Side-chain replacements in a minibinder against a Bacteroidales pyrophosphokinase

The target is 2-amino-4-hydroxy-6-hydroxymethyldihydropteridine pyrophosphokinase from Bacteroidales: MHTQDISVVLSLGSNCGDRERSVGEAMTWLSGILGDYMESEIYETLPVGHSGANYMNAVVSGSYPGSLSDLEMACKEYERSCGRDEESRREKRVPVDVDIVMADGEILRSRDYACSFFQQGYRQLTDNEKAGR

The starting design is a 90-residue minibinder: VEPKKPDFPKNAKYDPKEKKKARKKLDEAIKYIEKGASKEELTAFFDKAAEDNEGNNLMAMVIVALQVATEGEKPDAELARKWVEELIDQ

Predicted complex (target, then binder):
């Protein structure tokens, strides 16, 4: 895949701290590394299982000039830089999650794809594609 | 007003075990719809199904089809069955 960009759809979420800012900063970061960048609004959801604080979520899409593995590593490093650690995971605190849900039209995270927190943002993106941009 | 069918990714042929699970999930969802389950009950049902079927992309698409068929003012069991059967038989 040395010359082809991959098409990706990512899910963003935060349930602690300044959630909207955390999601917005992650979106800004991704807008700098993805071509043909598109984003949903930032919206609030209930946590799956109704345990913990509500999330702020967004979905973004674009093209990435590297490998999927490179993007996955970049996303994990971004999460750690924002405070994700063993304690936050144990306490179910999510400073910010950045997950690749789809790549090149394939579903990579079937659970996330099917959940309403993802579908709300993803459908905003597919509606925008209908408008011809 | 009829909901819009989701635009699903094209997938390879699914094995019979996955198709059987999808048909069973459709039948369960239809029972909930016909018993008058609330939108909250349906949402919980679909989220549980997503959790229980991690790694099953056919099931993920089936769940989304069911969600969309039930989001309107009146959940539409006939539409849900139509869309799920189209997914299974592609």
């Amino acid at each position: 895949m040395h010359t082809q960009d991959i098409s990706v759809v990512l899910s963003l979420g935060s349930n602690c701290g300044d959630r909207e800012r955390s999601v917005g900063e992650a979106m800004t970061w991704l807008s700098g590394i993805l071509g043909d960048y598109m984003e949903s609004e930032i919206y609030e959801t209930l946590p799956v299982g109704h345990s913990g604080a509500n999330y702020m979520n967004a979905v973004v899409s674009g093209s990435y000039p590297g490998s999927l593995s490179d993007l996955e590593m970049a996303c994990k490093e971004y999460e750690r830089s924002c405070g994700r650690d063993e304690e936050s995971r144990r306490e179910k605190r999510v400073p910010v999650d950045v997950d690749i849900v789809m790549a090149d039209g394939e579903i990579l995270r079937s659970r996330d794809y099917a959940c309403s927190f993802f579908q709300q943002g993803y459908r905003q993106l597919t509606d925008n594609e209908k408008a011809g941009r | 007003v009829e909901p819009k069918k989701p635009d699903f990714p094209k997938n390879a042929k699914y094995d019979p075990k996955e198709k059987k699970k999808a048909r069973k999930k459709l039948d369960e969802a239809i029972k909930y719809i016909e018993k008058g389950a609330s939108k909250e009950e349906l949402t919980a049902f679909f989220d549980k199904a997503a959790e229980d079927n991690e790694g099953n992309n056919l099931m993920a698409m089936v769940i989304v089809a069911l969600q969309v068929a039930t989001e309107g003012e009146k959940p539409d069991a006939e539409l849900a069955r139509k869309w799920v059967e189209e997914l299974i038989d592609q």

The site is a largely helical stretch of the target from Ser110 to Arg123, plus the loop residues Val48 and Ile107. From binder helix 2, Ala50 rests on target Ala114 and Glu51 forms a salt bridge with target Arg111. The binder's next loop makes backbone hydrogen bonds to target Ser110, and its helix 3 runs past target Ile107, Ser110, Tyr113, Ala114 and Gln119.

All structures and binding effects here are computed, and none is measured. Each trial modifies the best design so far, called the parent, and replacements always refer to the binder.

Trial 1 tests Y14F, Y32F and D47E, and the predicted verdict is neutral. On helix 2, Asp47 only grazes target Cys115 and Ser116, whereas the longer Glu47 hydrogen bonds to that serine. Binder Glu51 loses its salt bridge, which may offset this gain. Neither aromatic position holds a steady target contact, and the parent stays.

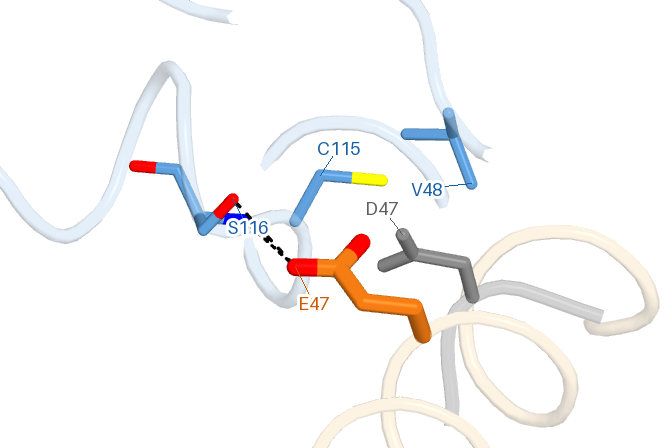
D47E near target Val48, Cys115 and Ser116, with the old side chain gray, the new one orange and target residues blue. Each close-up shows one of several predicted models, with close polar atoms joined by dashes; the discussion ignores those that don't recur across predictions.

With P9R and A60R in trial 2, predicted engagement falls sharply. In the parent, Pro9 lies against target Ile107 and Ala60 against target Ser110, but the variant cannot be placed reliably. A long, charged arginine plausibly does not fit where alanine's methyl group sits, though either replacement could be responsible.

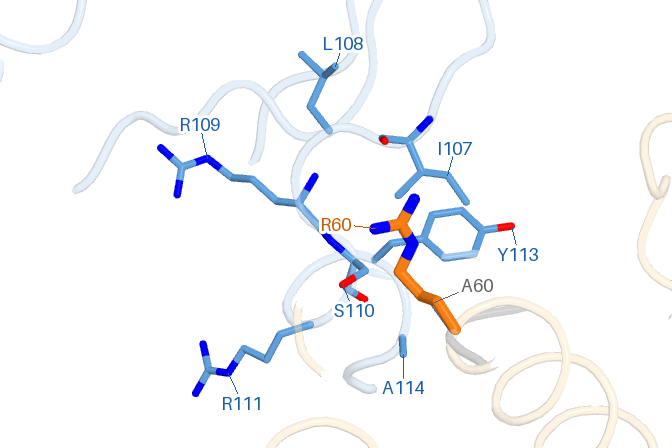
A60R laid onto the parent's pose, among target residues including Ser110, Tyr113 and Ala114.

In trial 3, the complex bearing E51W, N53T and A60F is predicted to be looser than the parent's. Trp51 still contacts target Val48 and Arg111 but cannot form the salt bridge, while Thr53 adds a backbone hydrogen bond to that arginine. Phe60 spreads over target Ser110, Arg111 and Ala114, yet binder Gly55 and Asn56 lose their bonds to the serine. The added bulk may displace their loop.

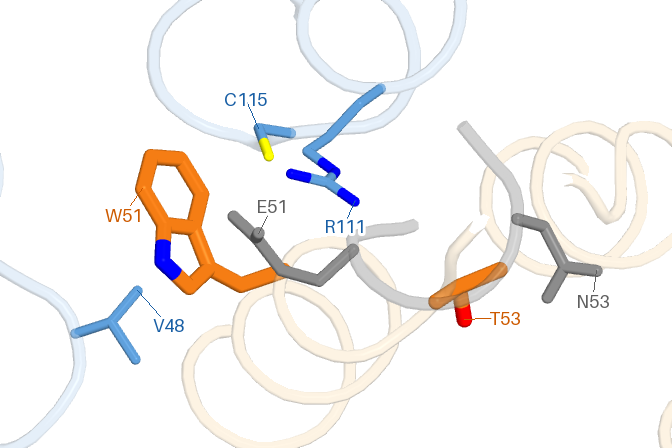
E51W and N53T with target Val48, Arg111 and Cys115.

Trial 4 introduces G55S and A60V, and the computed outcome is a large loss. Both original residues contact target Ser110, and no dependable pose emerges once they are replaced. Glycine may permit a loop shape that serine disfavors, or the branched valine may crowd the target.

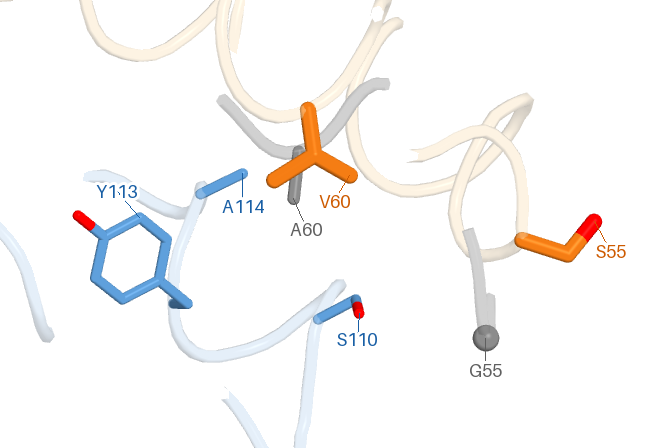
A60V and G55S with target Ser110, Tyr113 and Ala114.

The binder bearing A44Q, N53H and M59A, trial 5, is predicted to underperform the parent. His53 on helix 2 hydrogen bonds to target Ser110 and Arg111, where Asn53 hardly reaches the serine. However, binder Glu51 loses its salt bridge and binder Asn56 its backbone bond, so the new contacts may come at the expense of old ones. Positions 44 and 59 have no steady target contact.

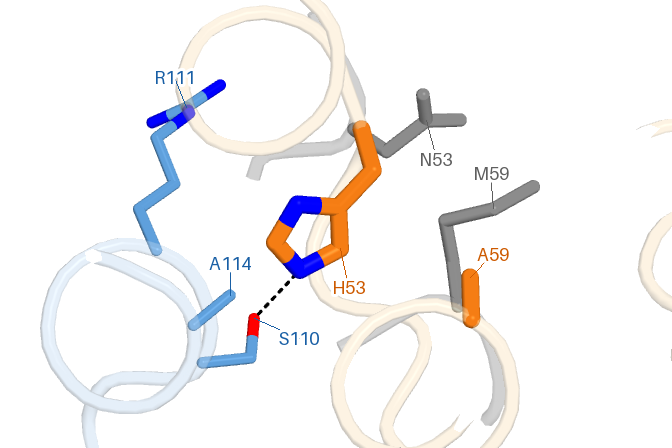
N53H and M59A with target Ser110, Arg111 and Ala114.

Introduced in trial 6, P9I, A50G and E51H are a setback for predicted binding. Ile9 covers target Ile107 as proline does. Gly50 gives up the packing on target Ala114, and glycine also tends to destabilize helices. His51 stays against target Arg111 but loses both the salt bridge and the contact with target Val48.

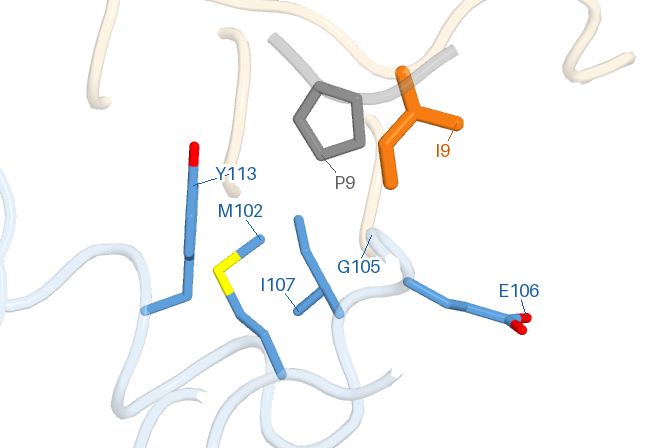
P9I among target residues including Met102, Ile107 and Tyr113.

Trial 7 tests K4Y, G55T and V64W, and the predicted verdict is a large loss. No reliable pose is available to explain it. The parent's Val64 nestles against target Tyr113 and Gln119, where tryptophan may be too big, and losing the binder's loop glycine is again a suspect.

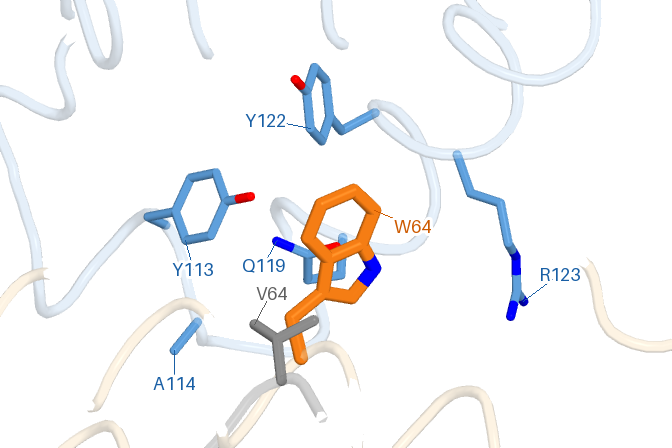
V64W among target residues including Tyr113, Gln119 and Tyr122.

With K5A, K25L and Q67R in trial 8, predicted engagement improves. On helix 3, Arg67 keeps glutamine's hydrogen bond to the backbone of target Ala114 and also lays its longer chain against target Cys115 and Ser116. That is a plausible source of the gain, although positions 5 and 25, which lack steady target contacts, could act indirectly. All three replacements carry forward.

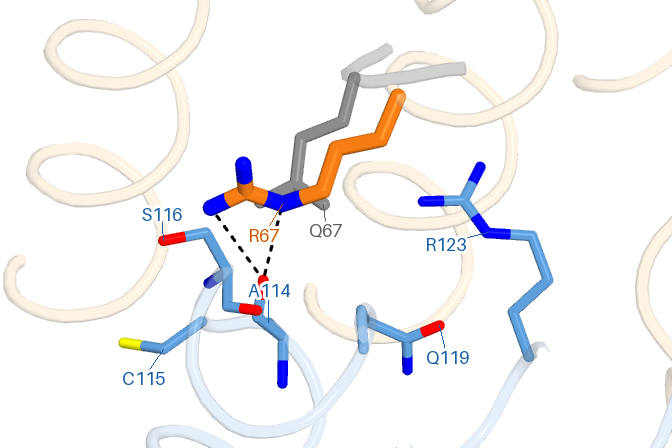
Q67R among target residues including Ala114, Cys115 and Ser116.

In trial 9, the complex bearing K4L, E51Q and A60V is predicted to be much looser. Position 4 stays marginal, and the neutral Gln51 trades the salt bridge with target Arg111 for packing. Val60 reaches target Tyr113 as well as Ser110, but binder Asn56 and Asn57 lose their hold on target Ser110 and Ile107. As in trial 3, enlarging position 60 may disturb its neighbors.

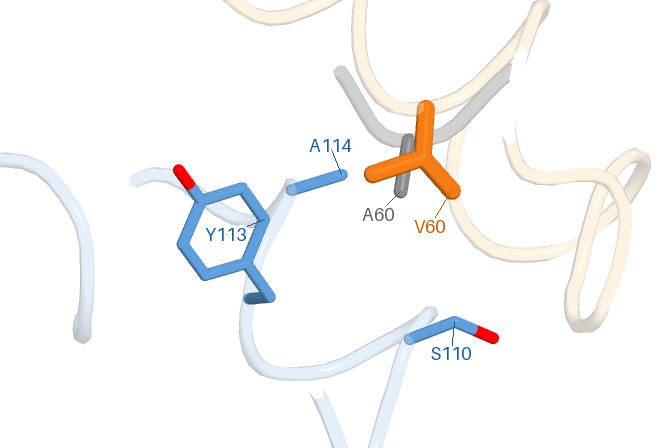
A60V with target Ser110, Tyr113 and Ala114.

Trial 10 introduces K20E, A77V and V84S, and the computed outcome is essentially no change. These positions, on binder helices 1 and 4, make no steady target contact before or after, which fits the result. The replacements are not kept.

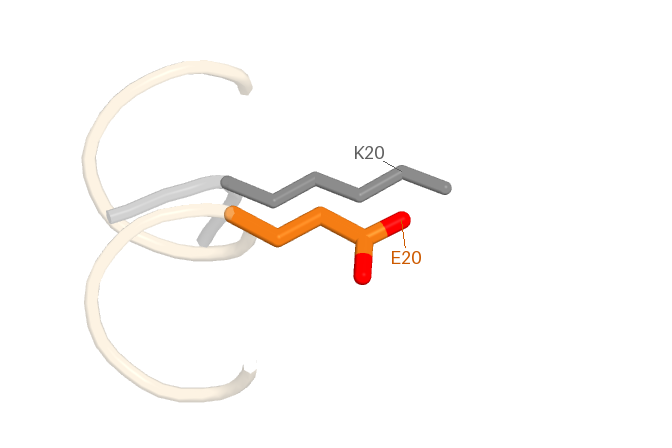
K20E, with the parent laid onto the new pose and no target residue near enough to draw.

The binder bearing A12L, D15T and E51V, trial 11, is predicted to outperform the parent. Val51 gives up the salt bridge and the contact with target Val48, and simply packs against target Arg111. The charge pair is thus dispensable, perhaps because a compact nonpolar group suits arginine's hydrocarbon stem. Loop positions 12 and 15 have no steady target contact but may contribute, and all three replacements enter the new parent.

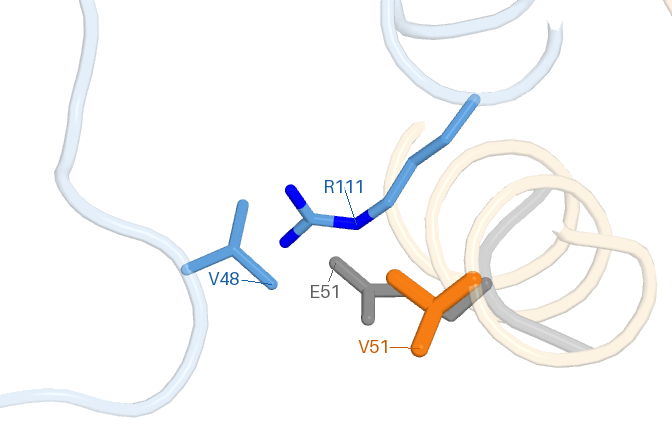
E51V with target Val48 and Arg111.

Introduced in trial 12, E40F, V64H and R67N are a major setback for predicted binding. Phe40 only brushes the target. His64 keeps valine's partners and adds target Tyr122 and a hydrogen bond to target Gln119. The short Asn67, however, loses arginine's contacts with target Ala114 and Ser116 almost entirely, and binder Val51 comes off target Arg111. These losses may outweigh what histidine adds.

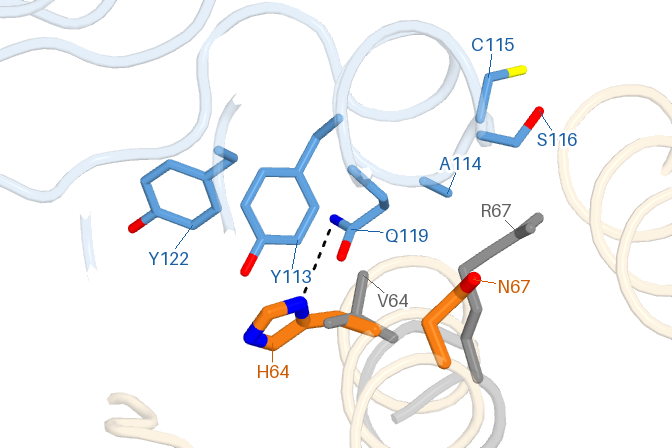
V64H and R67N among target residues including Tyr113, Ala114, Ser116 and Gln119.

Trial 13 tests K4E, N57E and E71M, and the predicted verdict is a loss. Glu4 gains a salt bridge to target Lys130 while Met71 forfeits one to target Arg123. Early in helix 3, Asn57 packs against target Ile107 and bonds to its backbone, but Glu57 scarcely touches it, possibly because a carboxylate cannot donate a hydrogen bond. Binder Val51, Asn56 and Met61 also lose contacts.

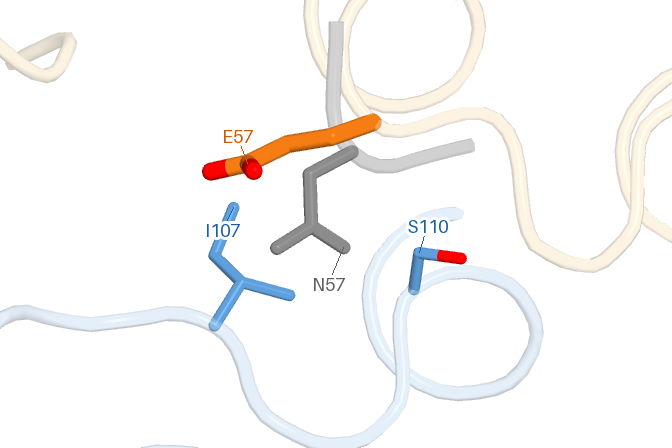
N57E with target Ile107 and Ser110.

With E54D and A60N in trial 14, predicted engagement is greatly reduced. Asp54 still lies against target Arg111, and Asn60 adds hydrogen bonds to target Ser110. Meanwhile binder Ala50, Val51 and Asn56 each lose a contact, suggesting that even a well-bonded side chain at 60 can unsettle the surrounding interface.

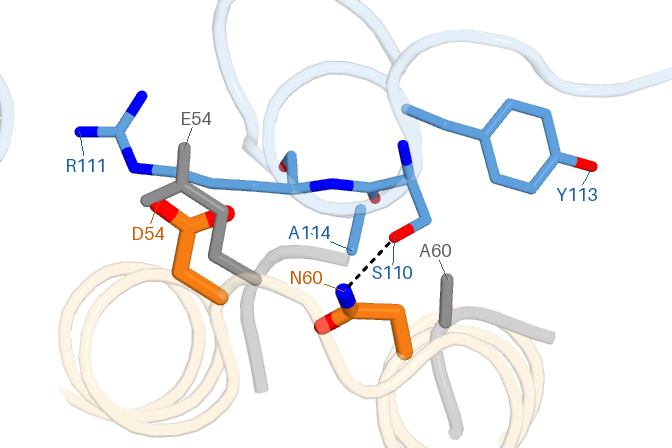
A60N and E54D with target Ser110, Arg111, Tyr113 and Ala114.

In trial 15, the complex bearing V51K and V68W is predicted to be looser. On helix 3, Trp68 bonds to target Gln119 and leans on target Arg123, which valine hardly reaches. Lys51 keeps the packing on target Arg111 but puts like charges together, a possible penalty. Binder Ala50 also loses touch with target Cys115.

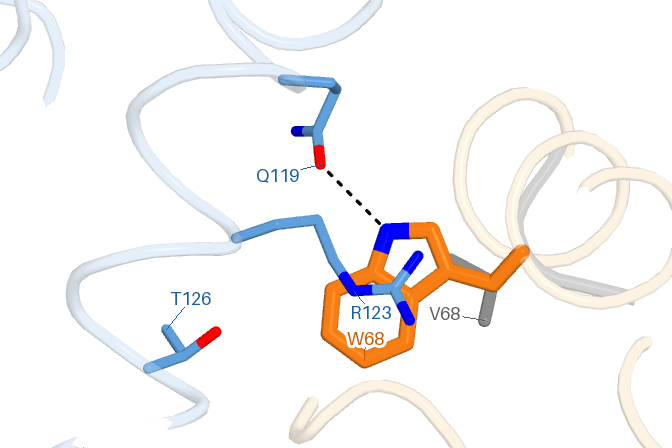
V68W with target Gln119, Arg123 and Thr126.

Trial 16 introduces K4M, E54L and V68I, and the computed outcome is a large loss. Met4 settles against target Lys130, Leu54 keeps the contact with target Arg111, and Ile68 has no steady partner. The contacts do not explain so large a drop, though removing a negative charge beside the arginine could matter.

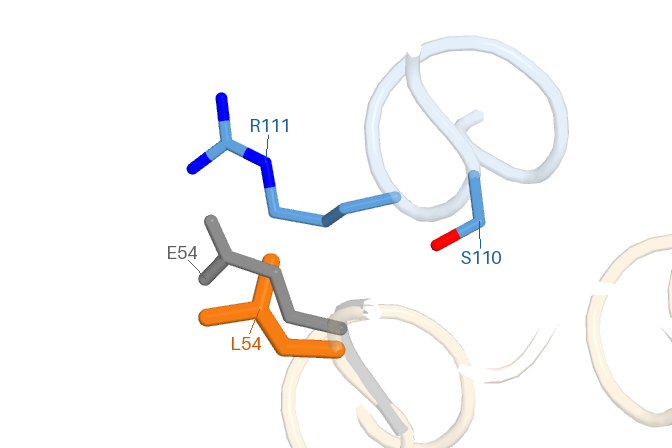
E54L with target Ser110 and Arg111.

The binder bearing N56Q, R67T and E71M, trial 17, is predicted to fall far short of the parent. Gln56 loses the backbone bond to target Ser110, the short Thr67 no longer holds target Ala114 or Ser116, and Met71 cannot form the salt bridge with target Arg123. Any of these could contribute.

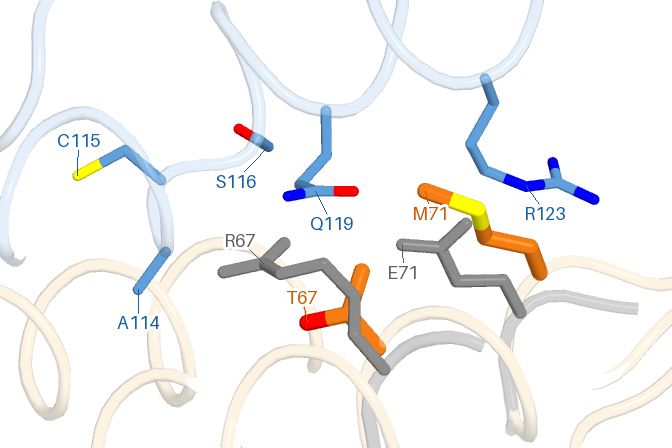
R67T and E71M among target residues including Ala114, Ser116 and Arg123.

Introduced in trial 18, R67Y and E71R are an improvement for predicted binding, and both are kept. Tyr67 gives up the hydrogen bond to target Ala114 and packs against target Ser116 and Gln119. Arg71 has no steady contact, so the salt bridge to target Arg123 disappears, while binder Val68 now rests on that arginine. Better packing may more than repay the lost polar bonds.

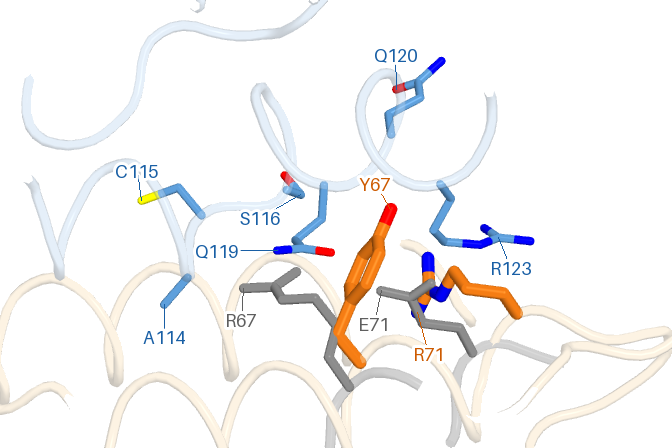
R67Y and E71R among target residues including Ser116, Gln119 and Arg123.

The best design overall comes from trial 18 and is predicted to bind far better than the start. It carries K5A, A12L, D15T, K25L, E51V, Q67Y and E71R: VEPKAPDFPKNLKYTPKEKKKARKLLDEAIKYIEKGASKEELTAFFDKAAVDNEGNNLMAMVIVALYVATRGEKPDAELARKWVEELIDQ

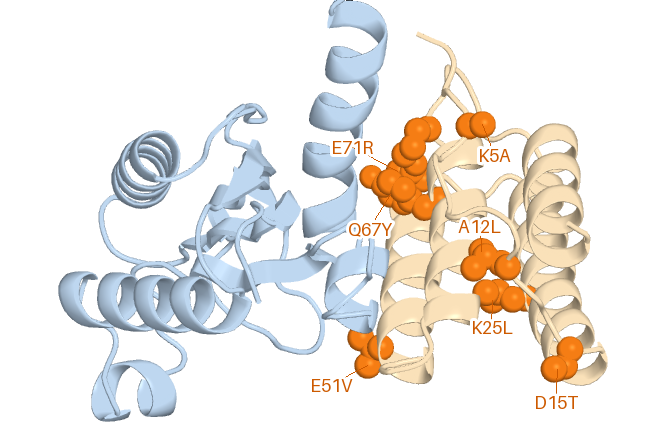
The whole final complex, with the target pale blue, the binder pale orange and side chains that differ from the start as orange spheres.

Against this target, the predictions favor a close fit around its Ser110 and Ala114, although no replacement is tested alone and each preference is an inference. Keep binder Ala60 small and Gly55 as glycine, since every variant altering either fares worse, even when it adds contacts. The favored binder also keeps Asn57 and Met61 on target Ile107, Ala50 and Ile63 on target Ala114, and a modest nonpolar Val64, rather than an aromatic ring, on target Tyr113 and Gln119.

Beside target Arg111, the predictions favor a compact valine at binder position 51 together with the original Glu54. Near target Ser116, where binder Asp47 supplies hydrogen bonds, they favor a side chain at 67 large enough to pack, such as arginine or tyrosine, over a short asparagine or threonine. Neither starting salt bridge is required. What they chiefly disfavor is a new contact that comes with the loss of established ones on target Ile107, Ser110 and Arg111.